# Reading a Helical Binder Against a PilZ Domain

Start with a proline. It sits on a strand of the target, beside a phenylalanine and close to several arginines, so the surface here is partly greasy and partly positive. A good partner must serve both characters at once.

The target is a PilZ domain protein from Pseudooctadecabacter; many PilZ domains are known to bind the bacterial signal cyclic di-GMP. The binder is a 93-residue helical miniprotein.

Target sequence: MKYRAHRYPTRFPVTVDIGGTGVRAVITSISSSGACLNMQPAPKTGQMLTLRHTNTRHVAKVKWATEDKAGIAFSPPLSKPALDRIRFGVNQIGGHTRPRKIGFAG

Starting binder sequence: QLPNLSRRQRRRLRRYYRRFRRVIRAIEQGQRINPESVVSNNFLPMIAAMSLDDLEAMRDILEEQEDQTSNEDVAWFLLTLISEMNYEIARKA

In silico complex, binder last:
Amino acid sequence: MKYRAHRYPTRFPVTVDIGGTGVRAVITSISSSGACLNMQPAPKTGQMLTLRHTNTRHVAKVKWATEDKAGIAFSPPLSKPALDRIRFGVNQIGGHTRPRKIGFAG
Amino acid sequence: QLPNLSRRQRRRLRRYYRRFRRVIRAIEQGQRINPESVVSNNFLPMIAAMSLDDLEAMRDILEEQEDQTSNEDVAWFLLTLISEMNYEIARKA
């Protein structure tokens, strides 16, 4: 049995390269194996994508698409640092991005 | 309002924000700016040098600005910048 990687909500900007054309997209959920994108126009199932953000690049294949969303699988899966970069690219509800330290004595 | 900042921190944050505002104004005036290049070339060293407290405060300010702008290119610049600040916050934590 394969373990499914946990999916995290996020809001992370990427530019998706499709045939030399860049399309702005937002990653809305992320795991080491895949992501959900909001983008328009959405890509087609089976398409290979390159996702760019500043100096980083990831290659993925489209597993499903709607008019304005796509599910992708990374090839290869993301390393932990790459996942963390995207996972922590969003502030949490209430303006915080990390939990407060526990064990503080005051 | 965010009332709990020291006077010295507020001065630092205003200085940082002026640099971002220069880019925002250029975008609003129609200059062609690649937000990813500007962030990576001009702001990553500054972000890496900011303290955790300054990063958290500035990120909150920029999130508010991103929420309020109707200019899609400004919003993209801010979101790109915020994503790099959030990563640095996680690294420093």

The proline is P13 of the target. In the starting model, the binder's fourth helix covered it with W76, L79 and S83. Around that center, binder acids faced target arginines: E36 met R52, E66 met R11, D73 met R24 and E84 met R85. Farther along helix 4, N86 bonded to the backbone of G89, and A90 lay against F88.

Every structure and every outcome below is a structure prediction model's opinion of the interface, not a laboratory measurement. Each variant was compared with the working design, meaning the best so far, and replaced it only if it ranked higher.

## 1. W76T

The first substitution was W76T, on helix 4 of the binder. W76 was the broadest hydrophobic contact in the starting model, lying across P13, V14, R24, A25 and V26 of the target. Threonine is much smaller, and polar at its tip.

The calculation strongly disfavored the change, a large predicted loss, and the starting binder remained the working design. The model could no longer place the variant with confidence, so T76 had no contacts worth reading. Threonine was probably too small to cover the surface that tryptophan had filled.

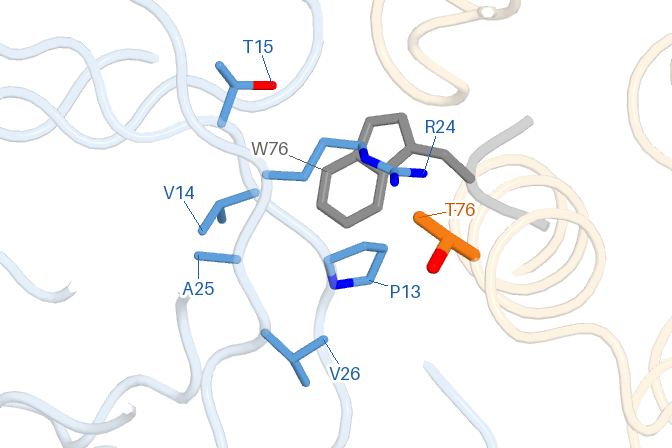
Close-up of W76T, with the old side chain in gray, the new one in orange and target residues P13, V14, T15, R24, A25 and V26 in blue. Only one of the repeated predictions is pictured each time, with dashes for its possible hydrogen bonds; only those that persist from model to model count as bonds in the text.

## 2. Y16D

Y16 lay on helix 1 and had no steady contact with the target. Y16D exchanged a large aromatic side chain for a small, negatively charged one.

Here came a predicted gain, and Y16D was carried forward into the working design. D16 did not touch the target steadily either, so the interface contacts do not explain the improvement. An effect on the binder itself is possible, but nothing in the contacts shows it.

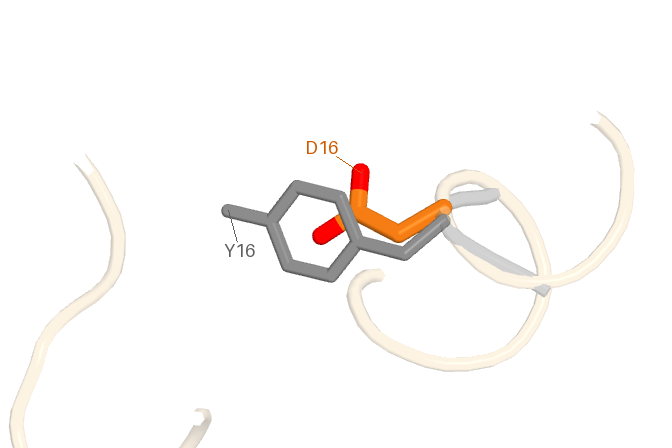
Close-up of Y16D, with the old binder laid onto the new pose and no target residue close enough to be drawn.

## 3. D60P

D60, on helix 3, made only marginal contact with N91 of the target in the working design. The D60P substitution put a proline within that helix.

Predicted affinity decreased, and D60 was kept. P60 had no steady contact with the target, and on helix 2 E36 no longer packed against T54. Since D60 had contributed little directly, the likelier cause is proline's poor fit inside a helix, where it cannot supply the usual backbone hydrogen bond.

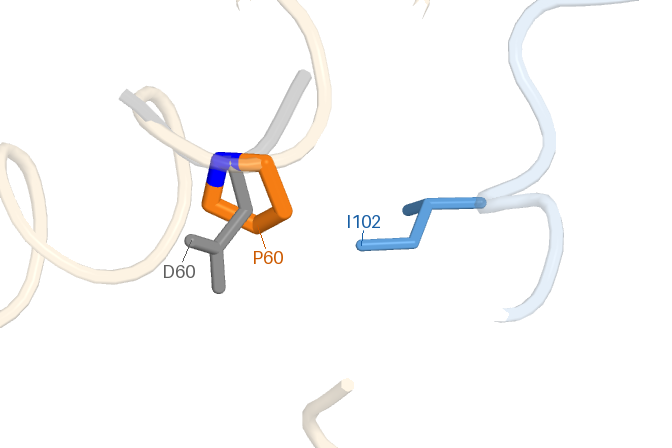
Close-up of D60P, with the old binder laid onto the new pose and target residue I102 drawn.

## 4. E66Q

At the end of helix 3, E66 formed a salt bridge with R11 of the target. E66Q kept nearly the same size and shape but removed the negative charge.

The variant was disfavored by the calculation, and the working design stood. Q66 held no steady contact with the target, although I61 of the binder now packed against I102. The simplest inference is that R11 was better matched by a charged partner than by a neutral one.

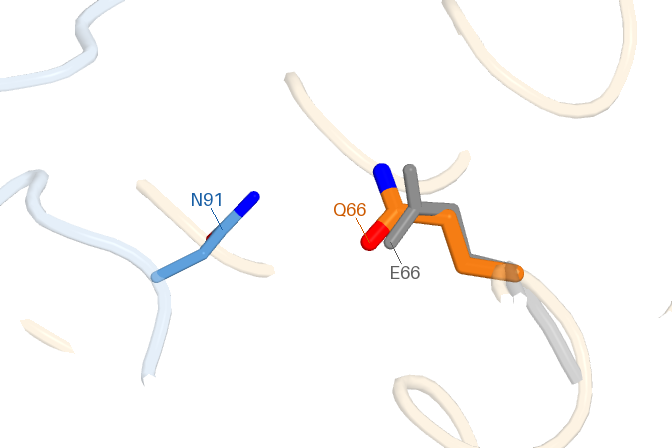
Close-up of E66Q, with the old binder laid onto the new pose and target residue N91 drawn.

## 5. L79F

L79 sat on helix 4, one turn after W76, and packed against R11 and P13 of the target. L79F replaced a branched aliphatic side chain with a flat, larger aromatic one.

The result was a predicted gain, so the working design now carried Y16D + L79F. F79 kept R11 and P13 and also reached F12 and V26. Nearby, N86 gained packing against N91 while W76 gave up its contact with A25. The larger aromatic ring probably covered more of this hydrophobic patch, and aromatic rings also sit well beside arginine.

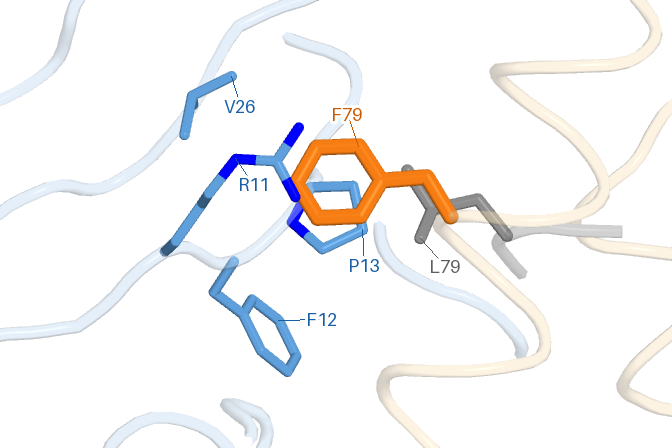
Close-up of L79F, with target residues R11, F12, P13 and V26 drawn.

## 6. Y87E

Y87, farther along helix 4, packed against D84 and R85 of the target, and its backbone hydrogen-bonded with the backbone of F88. Y87E swapped the aromatic ring for a flexible acid.

Predicted affinity decreased sharply, and Y87 stayed. No reliable placement emerged for the variant, which leaves E87 without contacts to interpret. A plausible reason is that the exchange lost the ring's packing surface and brought a negative charge close to D84, even though R85 was also near.

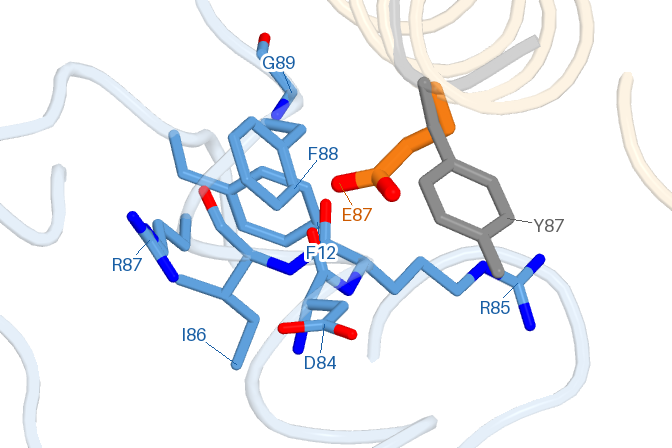
Close-up of Y87E, with the variant laid onto the earlier design's pose and target residues F12, D84, R85, I86, R87, F88 and G89 drawn.

## 7. S83G

S83 occupied the middle of helix 4's contact face. It packed against F12 and P13 and hydrogen-bonded to H53 of the target. S83G removed the side chain altogether.

This was a large predicted loss, and the working design did not change. G83 made only glancing contact with G89 and V90. Other binder contacts went too: V39 with T54, N86 with N91, and Y87 with D84. Glycine has no side chain to bond with H53, and it also tends to loosen a helix; either could have contributed.

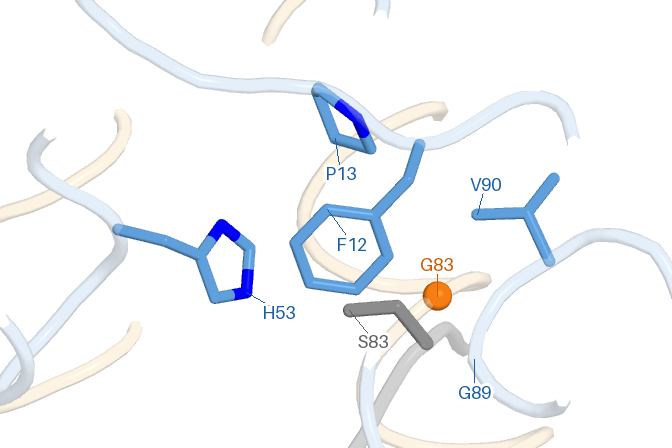
Close-up of S83G, with target residues F12, P13, H53, G89 and V90 drawn.

## 8. E64F

On helix 3, E64 formed a salt bridge with R100 of the target. E64F traded that charge for a bulky hydrophobic ring.

The prediction barely moved: the variant ranked about level with the working design, which was retained. F64 made only slight contact with K101. The bridge to R100 was therefore probably worth little in the model, unless some unseen effect made up for its loss.

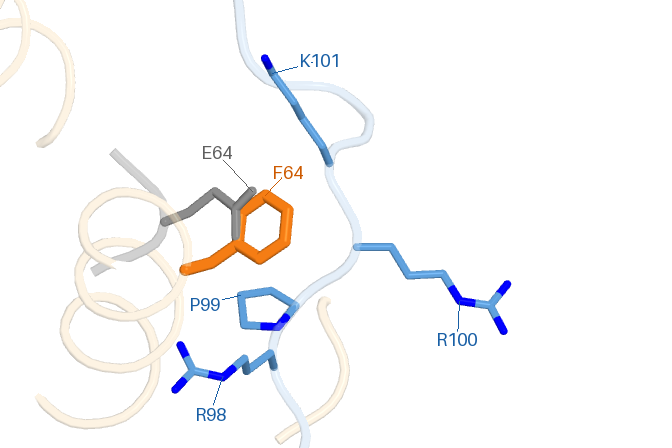
Close-up of E64F, with target residues R98, P99, R100 and K101 drawn.

## 9. D73N

D73, near the start of helix 4, formed a salt bridge with R24 of the target. D73N was nearly the same size but neutral.

The calculation disfavored it, and D73 remained. N73 still hydrogen-bonded to R24, so contact survived while the charge pairing did not. Elsewhere, E64 of the binder packed against K101, and R59 lost its hydrogen bond to N91. As at E66, an acid seemed to suit the arginine better than its neutral amide.

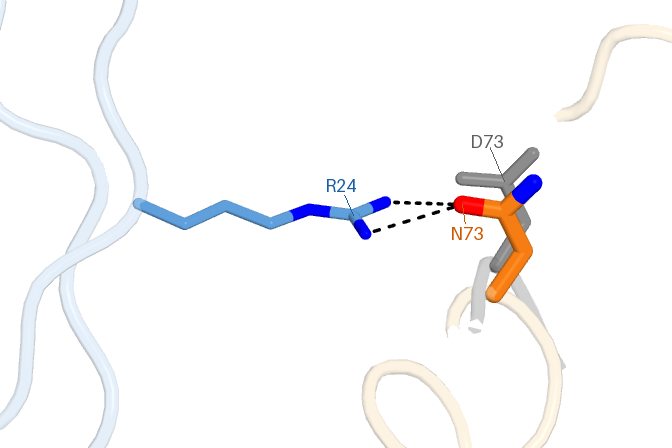
Close-up of D73N, with target residue R24 drawn.

## 10. R10H

R10 lay on helix 1, with no steady contact to the target. R10H replaced a long, positively charged side chain with a smaller ring.

No meaningful change was predicted, and the working design kept R10. H10 made no steady contact either, which fits a position with little direct part in the interface.

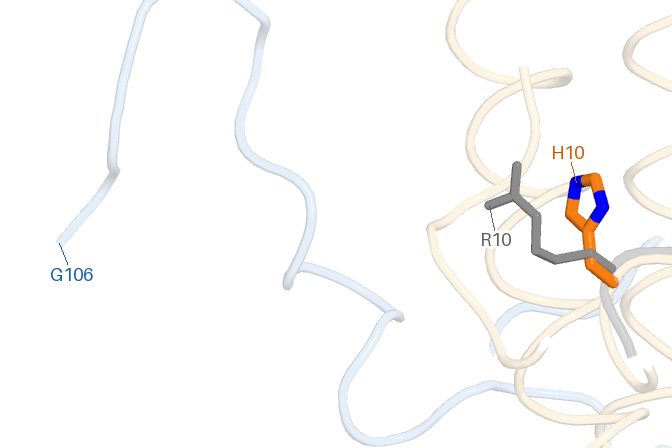
Close-up of R10H, with target residue G106 drawn.

## 11. W76H

W76H returned to the tryptophan of helix 4, which in the working design packed against P13, V14 and R24. Histidine is also aromatic, but smaller and more polar.

A large predicted loss followed, and W76 was kept. The model again gave no trustworthy placement, so H76 had no contacts to report. Aromatic character alone was evidently not enough; histidine probably lacked the size and greasiness to fill the space.

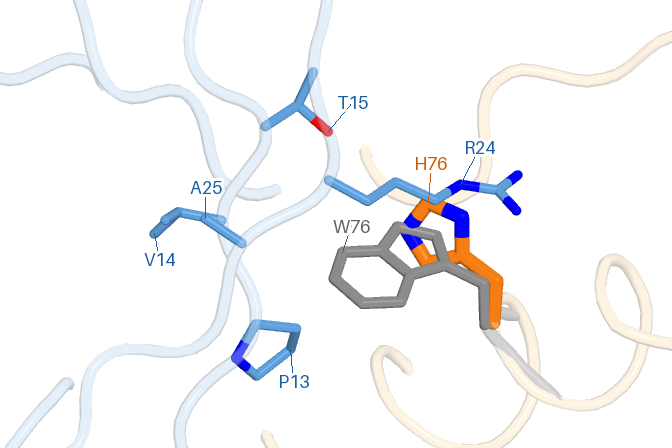
Close-up of W76H, with the variant laid onto the earlier design's pose and target residues P13, V14, T15, R24 and A25 drawn.

## 12. W76V

The same tryptophan, with the same P13, V14 and R24 contacts, was next replaced by valine. W76V was hydrophobic, unlike threonine, but just as compact.

It too was strongly disfavored by the calculation, leaving W76 in place. Confidence in the pose collapsed once more. Threonine, histidine and valine differ in polarity and aromaticity, yet all are smaller than tryptophan, so lost size is the reason that fits every variant here.

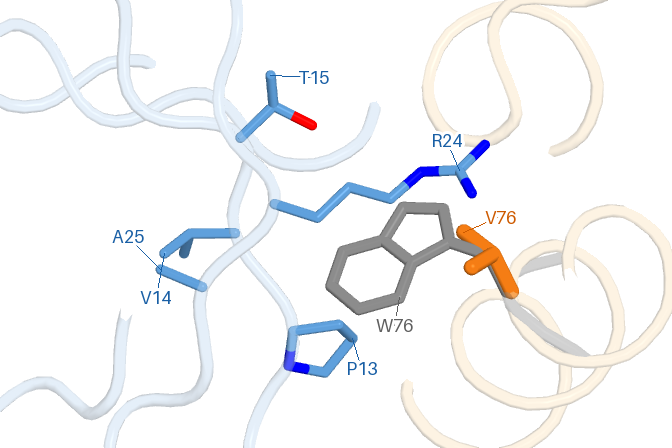
Close-up of W76V, with the variant laid onto the earlier design's pose and target residues P13, V14, T15, R24 and A25 drawn.

## 13. Y17I

Y17, on helix 1, packed against F104 of the target. Y17I replaced its ring with a smaller aliphatic side chain.

Predicted affinity stayed about the same, and Y17 was retained. I17 had no steady contact, and the whole pose shifted. On the binder, S40 picked up packing against N55, while R59 lost its hydrogen bond to N91 and I61 its packing against F104. Gains and losses may have roughly offset one another.

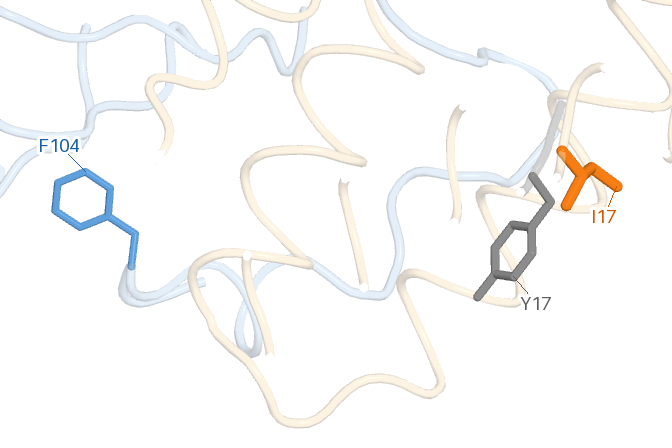
Close-up of Y17I, with target residue F104 drawn.

## 14. S40K

S40 sat on helix 2, where its small side chain packed against T54 of the target. S40K introduced a long, positively charged one.

Predicted affinity fell by a wide margin, and S40 stayed. The variant had no dependable pose, so K40's surroundings cannot be described. Lysine's bulk was probably hard to fit where serine had lain close to the target.

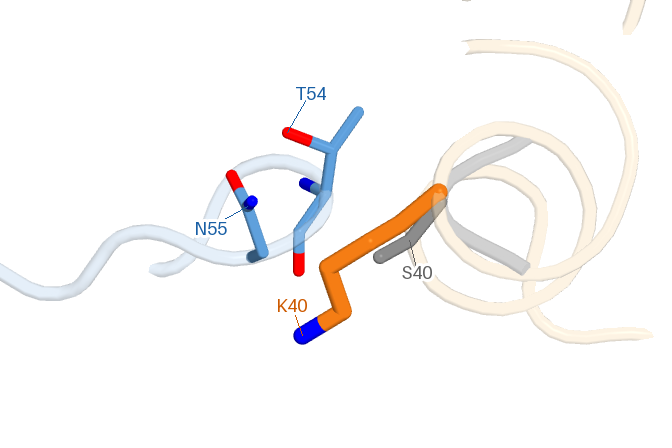
Close-up of S40K, with the variant laid onto the earlier design's pose and target residues T54 and N55 drawn.

## 15. L44A

L44, also on helix 2, made only faint contact with N55 and R85 of the target. L44A trimmed it to a methyl group.

The outcome was a large predicted loss, and the working design held. A44 touched nothing steadily. V39 lost its packing against T54, S83 its hydrogen bond to H53, and E84 its hydrogen bond to T54. Those faint contacts hardly account for so large an effect; leucine's hydrophobic bulk may have mattered more for holding the binder's own helices together.

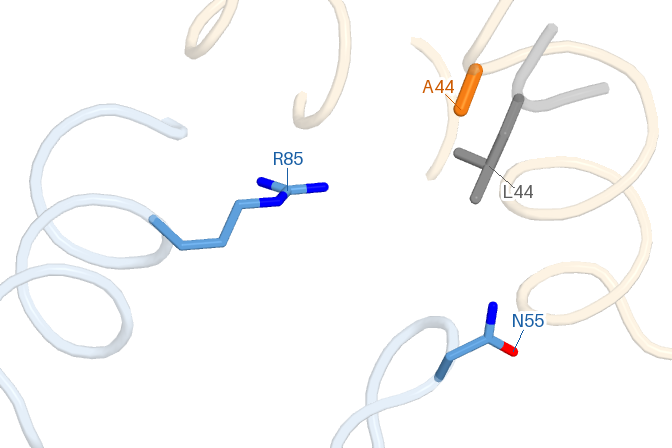
Close-up of L44A, with target residues N55 and R85 drawn.

## 16. E36D

E36, on helix 2, hydrogen-bonded to T15, formed a salt bridge with R52 and packed against T54, all on the target. E36D kept the negative charge on a shorter side chain.

The calculation favored this substitution, and it joined the working design. D36 kept the bridge to R52, packed against H53 and T54, and hydrogen-bonded to the backbone of T54, but gave up T15. S40 gained packing against N55, whereas I61 lost F104 and E84 lost its hydrogen bond to T54. The shorter acid probably suited this stretch better while still answering the arginine's charge.

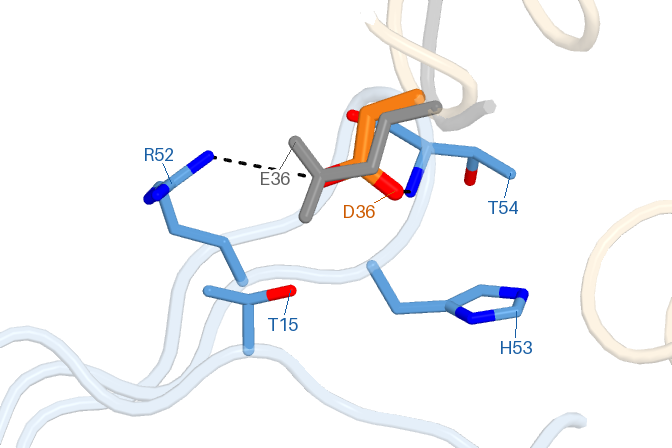
Close-up of E36D, with target residues T15, R52, H53 and T54 drawn.

## The best design and what this target wants

The overall best was the variant carrying Y16D + L79F + E36D, with a large predicted gain over the starting binder.

Final binder sequence: QLPNLSRRQRRRLRRDYRRFRRVIRAIEQGQRINPDSVVSNNFLPMIAAMSLDDLEAMRDILEEQEDQTSNEDVAWFLFTLISEMNYEIARKA

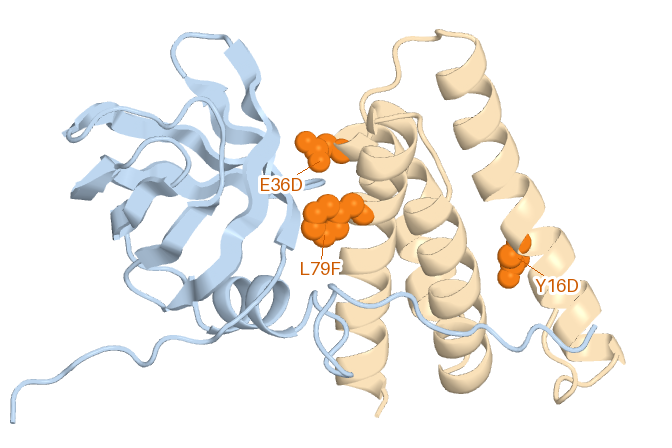
The whole final complex, with the target in pale blue, the binder in pale orange and the side chains that differ from the start as orange spheres.

The predictions favored a helix 4 that covers the hydrophobic patch around F12, P13, V14 and V26. Position 76 needed tryptophan's size, since threonine, histidine and valine all failed there in the model. Position 79 favored phenylalanine over leucine. Position 83 favored serine over glycine, and position 87 tyrosine over glutamate, though only one alternative was tried at each.

Around the patch, the predictions favored acids facing certain arginines: position 66 for R11, position 73 for R24 and position 36 for R52, where the shorter aspartate did better. Not every such pair mattered equally, because losing the bridge from E64 to R100 changed little.

On helix 2, the predictions favored a small residue at position 40 and a leucine at 44, the latter perhaps for the binder's own stability. Helix 1 was more forgiving: changes at 10 and 17 were neutral, and the gain from Y16D remains unexplained by contacts.

What the predictions advised against was shrinking W76, neutralizing the acids at 66 and 73, placing proline within helix 3 at position 60, and putting a long, charged side chain at position 40.